Shaping a nanobody to a helical surface of a Sigma-70-like protein

The surface covered by this nanobody lies on the helices of a Sigma-70-like protein from Dinghuibacter, where aromatic and aliphatic side chains sit among polar and charged ones. All structures and outcomes described here come from computation, and none is a measurement.

The target sequence is: MHAIDLEPCVPGEIAADLDLIKRLQRKDLLAYRELIERYYSFVYMMALTLHRDETVADQYVLELFTHAWNHASGMTARGSLRSYFFKLIYAKYQRYVSMLPTIKEMV

The starting nanobody is: QVQLVESGGGLVQAEGSLRLSCLVSGDVSDNVMLGWYRQAPGKQREFVARILWFGFEIYADSVRGRFTISKDNSKKTLYLQMGSLQPEDTAVYYCRLVSTEEYWGQGTQVTVSS

In silico complex, binder last:
């Protein structure tokens, strides 16, 4: 038995995220494609859960991946890219909620 | 206000090819998602292909390798090049644009005969 059970687990997602971040900071278009392929469903499904609106979920995808491309220099190893997108999703959602009139005014 | 007008549909034999066009008019921001959907009689509308602002293409598994989405910014036109067409591809094809709002075209009929 190898000592895998004794080591801190999982080079997987975090190591892949660090590679993506470095390549995105070099404006690597293949890295951007990989980022979208890996995190598209997460961003889409989270936004769909919050809004229950497929068009709004598409708008989250568009905005957040555009943001990731334009601001890769601000990505840090503080957390995973999943955590990065989670924070962006909730920041956008909180701004949306703070700008809403009452529900009566919306209908 | 955004208006989408599809064209290029028609009747084509199996294994044939067809190119759909969607002219985008009106005030459209640069940050948009464009795509193609289709609806066969008695079925729900389904995703076909999508292109992000930076040119990344996403395809439904059923059309990957046979269809190509593209965009000509100077003509404000979205294209769907359809190859190796099969009767199962028969549907009304709709152009879709997502920005702060969602817009759909009126659709163009594609009929693939066996």
């Amino acid at each position: 038995m190898h000592a895998i059970d004794l080591e801190p687990c999982v080079p997987g997602e975090i190591a892949a995220d660090l590679d993506l971040i470095k390549r995105l900071q070099r404006k690597d278009l293949l890295a951007y494609r990989e980022l979208i392929e890996r995190y598209y469903s997460f961003v889409y499904m989270m936004a769909l859960t919050l809004h229950r609106d497929e068009t709004v979920a598409d708008q989250y995808v568009l905005e957040l991946f555009t943001h990731a491309w334009n601001h890769a220099s601000g990505m840090t190893a503080r957390g995973s890219l999943r955590s990065y997108f989670f924070k962006l999703i909730y920041a956008k959602y909180q701004r949306y909620v703070s700008m809403l009139p009452t529900i009566k005014e919306m209908v | 206000q955004v208006q989408l007008v599809e064209s290029g549909g028609g009747l084509v034999q199996a294994e044939g090819s067809l190119r759909l066009s969607c002219l985008v008019s009106g005030d459209v921001s640069d940050n948009v998602m464009l795509g193609w959907y289709r609806q066969a009689p008695g079925k729900q509308r389904e995703f076909v292909a999508r292109i992000l602002w930076f040119g990344f293409e996403i395809y439904a598994d059923s059309v990957r390798g046979r269809f190509t989405i593209s965009k000509d910014n100077s003509k404000k036109t979205l294209y769907l090049q359809m190859g190796s067409l099969q009767p199962e591809d028969t549907a009304v094809y709709y152009c879709r644009l997502v920005s702060t709002e969602e817009y759909w075209g009126q659709g163009t009929q594609v009929t693939v005969s066996s």

Residues are numbered sequentially along each chain, without an antibody numbering scheme. Every replacement is made in the binder, on the best design so far, called the current lead. At the outset, the binder's CDR2 loop lies against target Leu29, Tyr32, Arg33, Ile36, Tyr40 and Trp69. Its CDR1 reaches target Asp58, Val61 and Leu62, while CDR3 meets target Thr55, Asp58 and Gln59.

In the first step, changing isoleucine 58 to threonine and threonine 100 to isoleucine is expected to leave binding about as it is. The smaller residue at CDR2 position 58 only grazes target Tyr40, where isoleucine packs, and CDR3 position 100 loses its backbone hydrogen bond to target Gln59. Neither contact seems decisive here, and the starting design remains the lead.

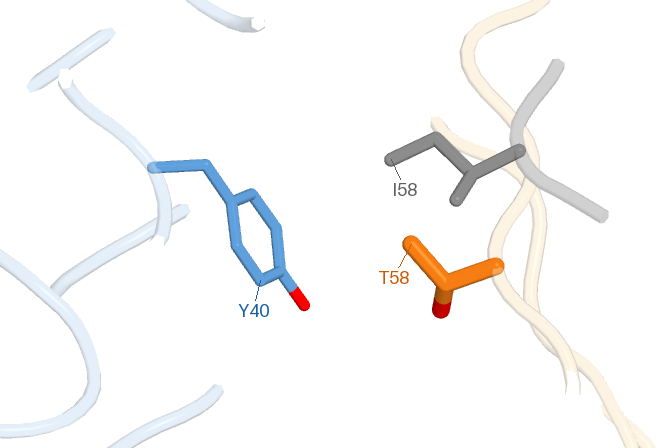
Binder isoleucine 58 to threonine beside target Tyr40, with the old side chain gray, the new one orange and target residues blue. Dashes in these pictures mark polar contacts in a single prediction; the text goes by what most predictions agree on, which may be fewer bonds.

The second step changes tryptophan 53 to leucine and phenylalanine 56 to tyrosine, both in CDR2. Next to the current lead, this variant is predicted to bind better. The tryptophan hardly reaches target Leu62, whereas the leucine packs against target Tyr32. Position 56 keeps target Arg33 and Ile36 and trades Leu29 and Tyr32 for Glu37, a polar neighbor that may suit a hydroxyl-bearing ring. Binder Leu52 also gains target Tyr40, and binder Phe54 gains target Leu29. The loop appears to fit better as a whole, and both replacements are kept.

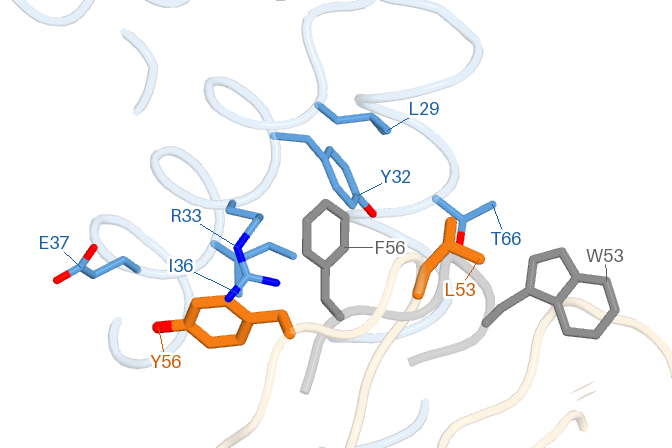
Binder tryptophan 53 to leucine and phenylalanine 56 to tyrosine, with target Tyr32, Arg33, Ile36 and Glu37.

For methionine 33 to valine, phenylalanine 54 to tyrosine and isoleucine 58 to valine, the predicted change in binding is a large increase. In CDR1, position 33 holds on to target Asp58 and exchanges Val61 for Leu62. Position 54 retains only target Tyr32, and position 58 still rests on target Tyr40. The clearest gains lie elsewhere: binder framework Tyr37 hydrogen bonds to target Glu54, and binder Arg50 packs and hydrogen bonds with target Tyr44. The shorter side chains may let the binder settle closer, although no single replacement can take the credit. All three are carried forward.

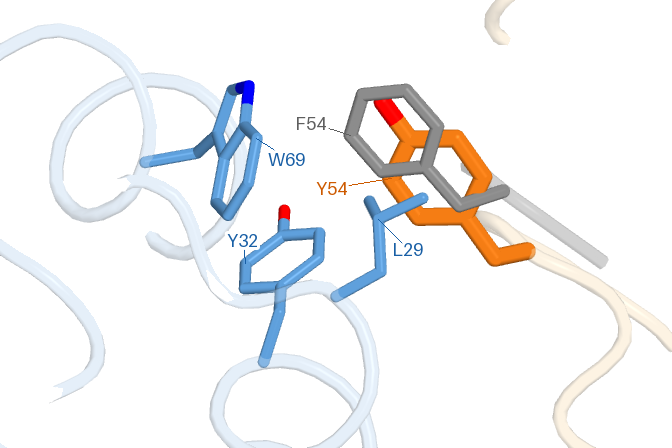
Binder phenylalanine 54 to tyrosine, with target Leu29, Tyr32 and Trp69.

Changing leucine 52 to tyrosine and valine 58 to threonine is expected to weaken binding greatly. The tyrosine keeps target Tyr40 and Val61 and adds a hydrogen bond to target Asp58, while the threonine still packs on Tyr40. However, binder Leu53 loses the hydrophobic contacts it makes with target Ile36 and Phe65 in the lead. Since threonine 58 is tolerated in the first step, the larger ring at 52 is the likelier cause. The lead stands.

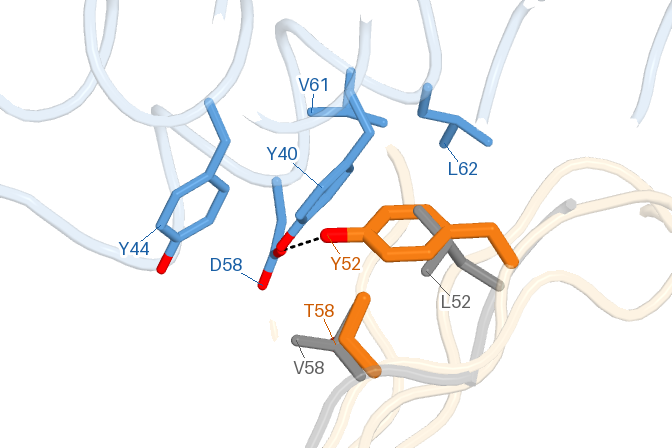
Binder leucine 52 to tyrosine and valine 58 to threonine, with target Tyr40, Asp58 and Val61.

The fifth step combines asparagine 31 to arginine, leucine 53 to isoleucine, tyrosine 56 to glycine and threonine 100 to histidine. This variant is predicted to bind far worse than the current lead and is dropped. It has no reliable modelled position, so only the old contacts offer clues. Binder Asn31 hydrogen bonds to target Thr66, and binder Tyr56 covers target Ile36, Glu37 and Tyr40, which glycine has no side chain to do.

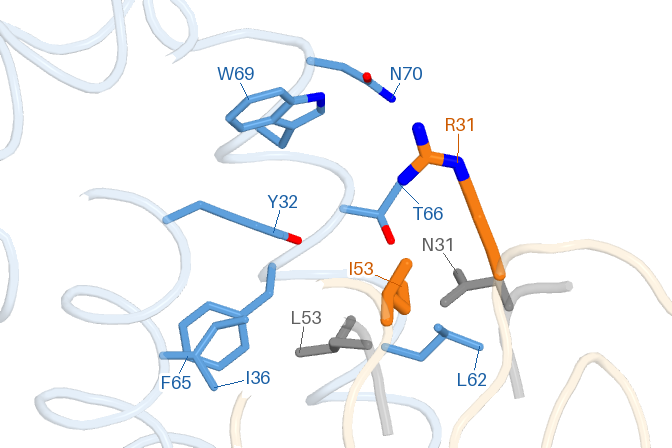
Binder leucine 53 to isoleucine and asparagine 31 to arginine, with target Ile36, Phe65 and Thr66.

With asparagine 31 to tryptophan, arginine 50 to alanine and serine 99 to alanine, predicted binding falls steeply. The binder docks differently: position 31 finds no lasting partner, position 50 lies on target Leu62, and the backbone at 99 bonds to target Trp69 instead of Gln59. Alanine cannot reproduce the salt bridge from binder Arg50 to target Asp58 or its hydrogen bonds to target Tyr40 and Tyr44, which plausibly fix the orientation. The lead is unchanged.

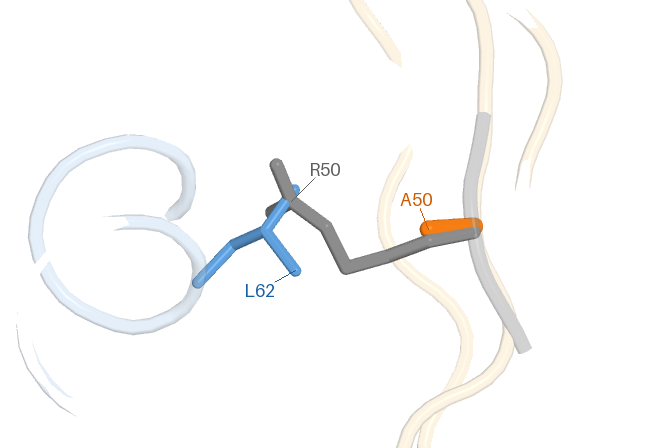
Binder arginine 50 to alanine near target Leu62, with the earlier binder laid onto the variant's pose.

Together, valine 33 to isoleucine, leucine 52 to tyrosine, arginine 96 to lysine and valine 98 to leucine are expected to weaken binding severely. Position 33 keeps its partners, and the tyrosine hydrogen bonds to target Tyr40 and Asp58. In CDR3, however, the lysine lacks the arginine's salt bridge to target Asp58, and position 98 loses target Thr55. The bonds to target Glu54 and Tyr44 also vanish. Added bulk may hold the binder off the surface, and the variant is set aside.

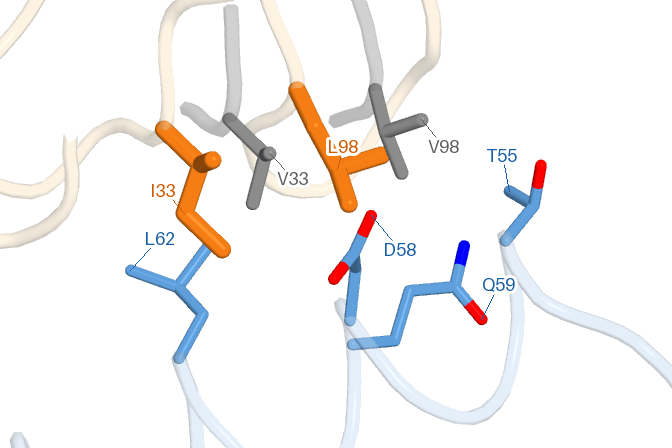
Binder valine 98 to leucine and valine 33 to isoleucine, with target Thr55, Asp58, Gln59 and Leu62.

The eighth step changes glycine 55 to aspartate and threonine 100 to arginine. The variant and the current lead are predicted to bind about equally well, so the lead stays. Despite its opposite charge, the aspartate only brushes target Arg33, as the glycine does. Position 100 bonds to target Gln59 through its backbone, which arginine can do as well as threonine.

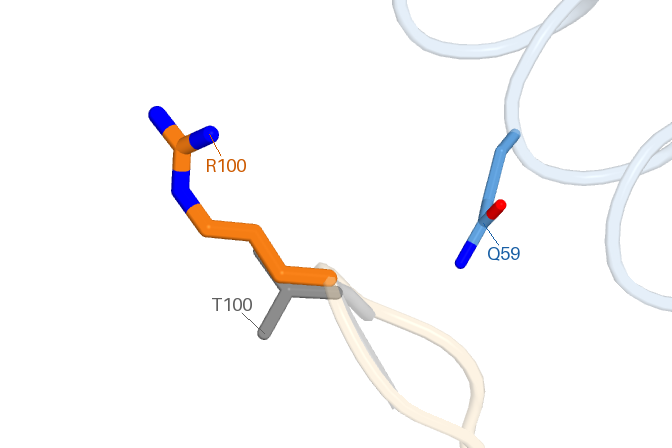
Binder threonine 100 to arginine beside target Gln59.

For valine 32 to tryptophan, valine 33 to methionine, arginine 50 to histidine and serine 99 to glutamine, the computed result is a large decrease in binding. No dependable complex emerges, and nothing is kept. Histidine is shorter than arginine and usually uncharged, so it is probably a poor partner for target Asp58. The enlarged CDR1 residues may also crowd target Leu62.

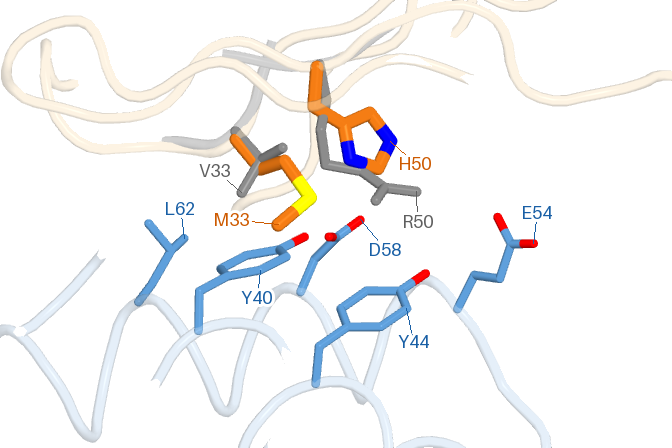
Binder arginine 50 to histidine and valine 33 to methionine, laid onto the lead's pose, with target Tyr40, Tyr44, Asp58 and Leu62.

Changing leucine 52 to glycine, leucine 53 to tyrosine, tyrosine 54 to proline and tyrosine 56 to methionine is expected to weaken binding sharply. The placement of this variant is uncertain. In the lead, which is retained, these CDR2 residues cover the target from Tyr32 and Ile36 across to Val61 and Phe65. Glycine removes a packing side chain and proline constrains the backbone, so the loop may lose both surface and shape.

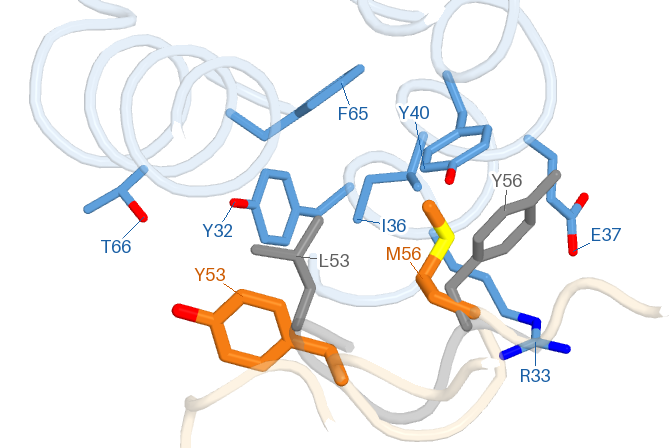
Binder leucine 53 to tyrosine and tyrosine 56 to methionine, laid onto the lead's pose, with target Ile36, Glu37, Tyr40 and Phe65.

The eleventh step brings valine 32 to isoleucine, leucine 53 to valine, tyrosine 54 to asparagine and arginine 96 to lysine. Against the current lead, the variant is predicted to bind much worse, and it is discarded. No trustworthy arrangement is found. Valine may be too short for the patch of target Ile36, Leu62 and Phe65, and lysine may again miss target Asp58, but the causes cannot be separated.

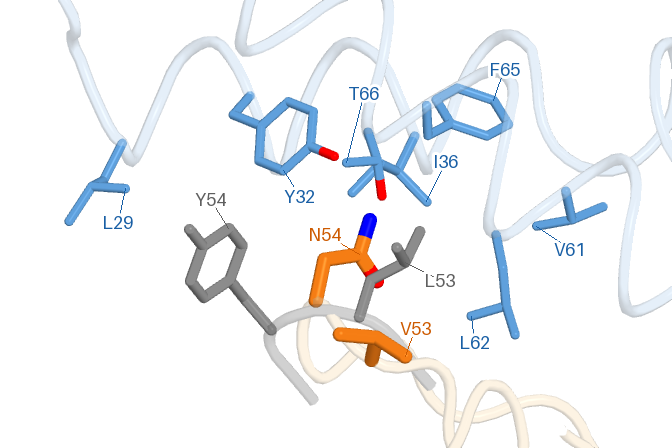
Binder leucine 53 to valine and tyrosine 54 to asparagine, laid onto the lead's pose, with target Tyr32, Ile36, Leu62 and Phe65.

With valine 33 to arginine, arginine 50 to phenylalanine, leucine 53 to methionine and valine 98 to tyrosine, predicted binding drops heavily. The model cannot place this binder with confidence, and the lead holds. Phenylalanine offers target Asp58 no charge, and the two compact valines that pack beside that aspartate give way to much larger residues that may not fit.

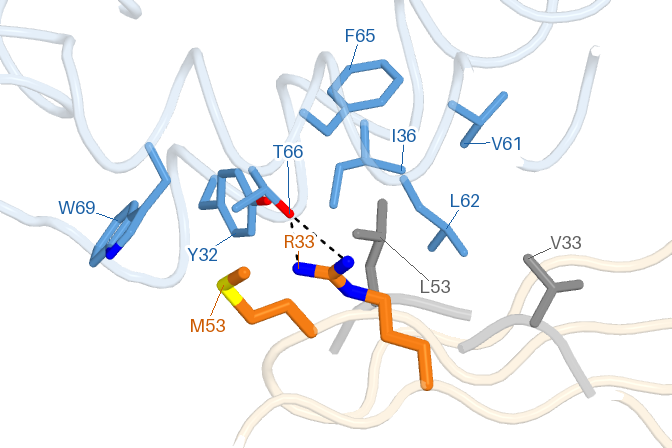
Binder leucine 53 to methionine and valine 33 to arginine, with target Ile36, Val61, Leu62 and Phe65.

Changing glutamate 57 to threonine and threonine 100 to arginine is expected to leave binding essentially unchanged. CDR2 position 57 has no stable contact with the target in either form, and the backbone bond from position 100 to target Gln59 persists. Neither replacement is adopted.

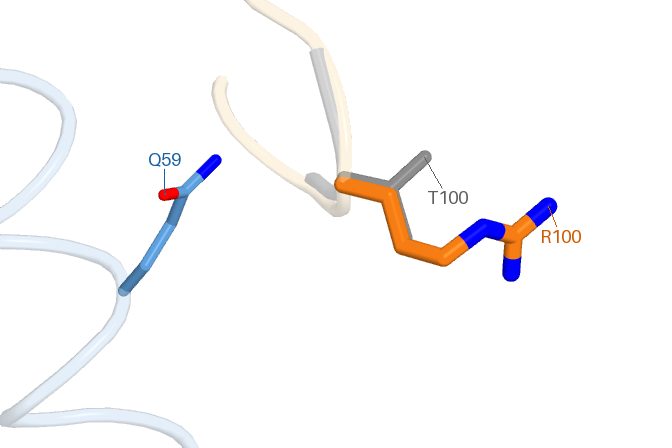
Binder threonine 100 to arginine, with target Gln59.

The fourteenth step combines serine 29 to proline, tyrosine 54 to valine, glycine 55 to aspartate and glutamate 102 to valine. This variant is predicted to bind better than the current lead and takes its place. Position 54 keeps target Tyr32 and gains both packing and a backbone hydrogen bond with target Arg33, perhaps because a smaller side chain lets the loop approach. Position 29 stays clear of the target, and 55 remains marginal. In CDR3, position 102 still packs on target Thr55 but loses its hydrogen bond. Binder Tyr37 gains packing on target Glu54, while binder Asn31 releases target Thr66. The gain belongs to the combination.

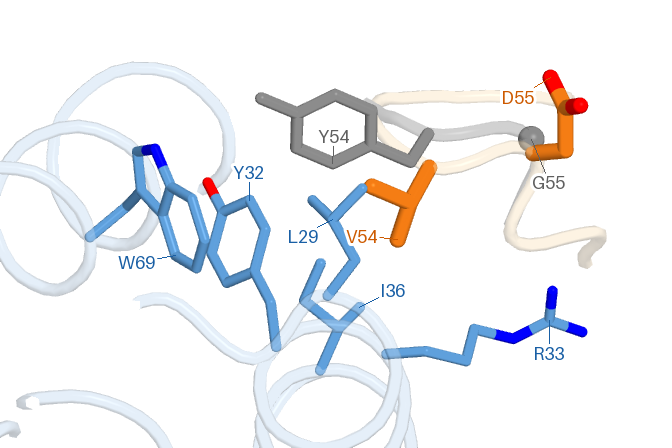
Binder tyrosine 54 to valine and glycine 55 to aspartate, with target Tyr32, Arg33 and Ile36.

For leucine 53 to phenylalanine, aspartate 55 to asparagine, tyrosine 56 to leucine and arginine 96 to aspartate, the predicted change is a large loss of binding. Position 96 now sets a negative charge near target Asp58, turning a salt bridge into likely repulsion. Position 56 keeps only target Glu37, and position 53 trades target Phe65 for Tyr32. Binder Tyr37 also loses its hydrogen bond to target Glu54. The variant is not kept.

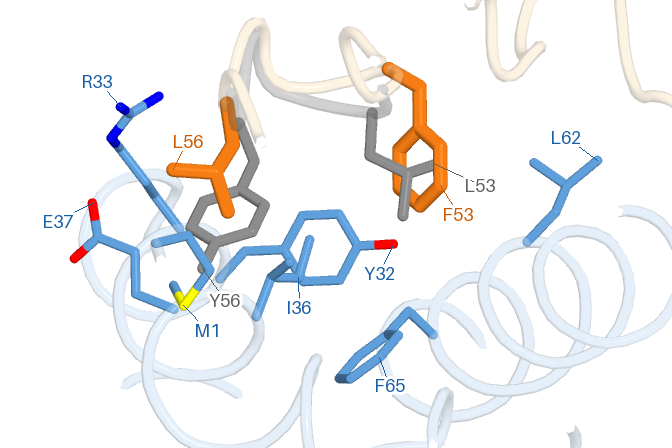
Binder leucine 53 to phenylalanine and tyrosine 56 to leucine, with target Tyr32, Ile36, Glu37 and Phe65.

Changing leucine 52 to alanine, leucine 53 to isoleucine and valine 102 to isoleucine is expected to weaken binding greatly. Both isoleucines preserve their predecessors' contacts, and the one at 53 adds target Tyr32. The alanine, however, loses target Val61 and scarcely meets Tyr40. A gap at position 52 is the simplest explanation, and the lead stays.

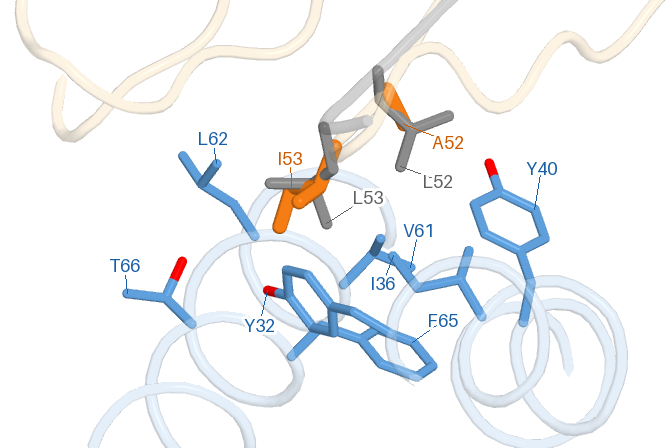
Binder leucine 53 to isoleucine and leucine 52 to alanine, with target Ile36, Tyr40, Val61 and Phe65.

The seventeenth step changes aspartate 55 to tryptophan and tyrosine 56 to tryptophan. Beside the current lead, the variant is predicted to bind far worse, and it is dropped. Position 55 now packs on target Tyr32 and Arg33, and 56 keeps its partners. Yet binder Val54 loses target Tyr32 and its backbone bond to target Arg33, suggesting that the large rings displace a better-fitting neighbor.

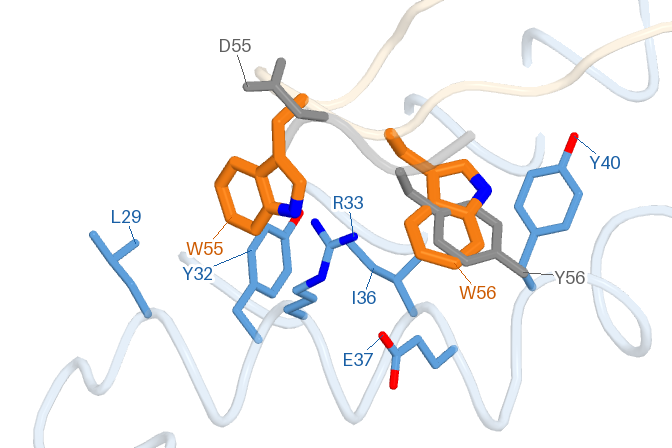
Binder aspartate 55 to tryptophan and tyrosine 56 to tryptophan, with target Tyr32, Arg33, Ile36 and Tyr40.

With valine 54 to threonine and serine 99 to lysine, predicted binding shows no clear change. Threonine, similar in shape to valine, gives up packing on target Arg33 but keeps the backbone bond to it and the contact with target Tyr32. Position 99 still bonds to target Gln59 through its backbone. The lead is retained.

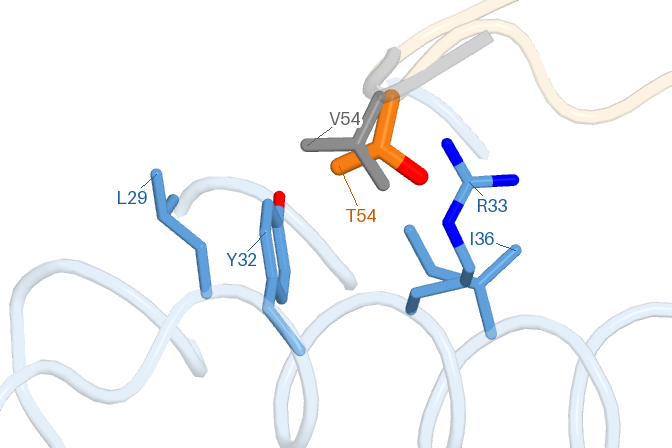
Binder valine 54 to threonine, with target Tyr32 and Arg33.

Changing valine 54 to leucine and glutamate back in at position 102, that is, valine 102 to glutamate, is expected to leave binding about the same. The leucine reproduces the valine's contacts with target Tyr32 and Arg33. The glutamate restores a hydrogen bond to target Thr55, while binder Leu52 loses target Val61. Both replaced positions appear to allow some choice, and the lead stands.

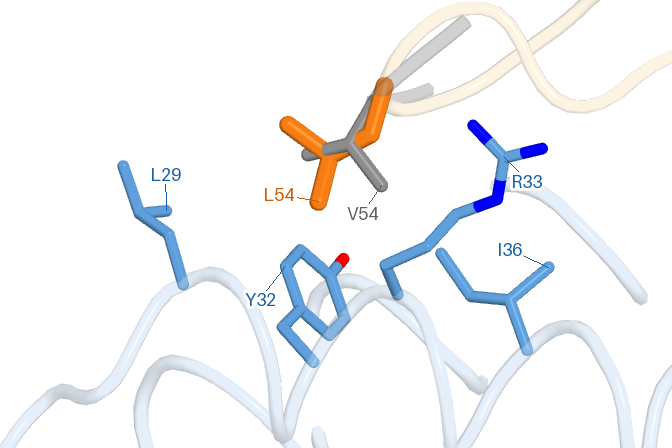
Binder valine 54 to leucine, with target Tyr32 and Arg33.

The best design overall comes from the fourteenth step. It is predicted to bind far better than the starting nanobody, with a confidently modelled interface, and it differs from the start by Pro29, Val33, Leu53, Val54, Asp55, Tyr56, Val58 and Val102.

Its sequence is: QVQLVESGGGLVQAEGSLRLSCLVSGDVPDNVVLGWYRQAPGKQREFVARILLVDYEVYADSVRGRFTISKDNSKKTLYLQMGSLQPEDTAVYYCRLVSTEVYWGQGTQVTVSS

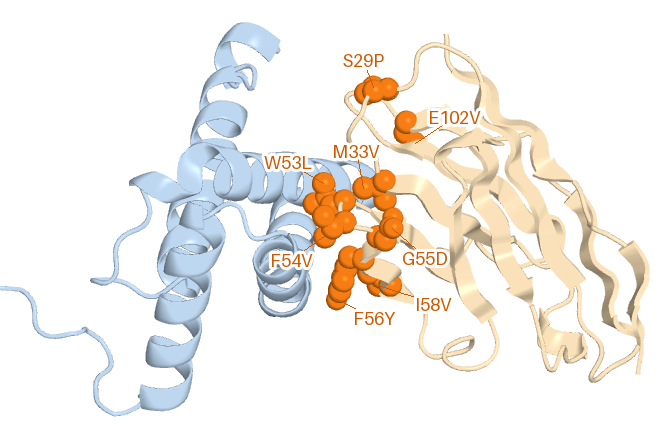
The final complex, with the target pale blue, the binder pale orange and the side chains that differ from the start as orange spheres.

The predictions favor a binder that meets target Asp58 with arginines at 50 and 96. Binder Arg50 also holds target Tyr40 and Tyr44, binder Arg96 reaches target Thr55, and binder Tyr37 bonds to target Glu54. Compact valines at binder positions 33 and 98 fit alongside. Every variant that replaces either arginine has much weaker predicted binding, though each carries other replacements too.

In CDR2, the predictions favor leucine at 52 against target Tyr40 and Val61, leucine at 53 against target Ile36, Leu62 and Phe65, and tyrosine at 56 across target Ile36, Glu37 and Tyr40. Position 54 suits valine, threonine or leucine, each with a backbone bond to target Arg33, and valine serves at 58. Binder positions 57, 99, 100 and 102 accept some variation. The changes to avoid are a negative charge facing target Asp58, a much smaller or larger residue at 52, and bulky rings that add contacts of their own at a neighbor's expense.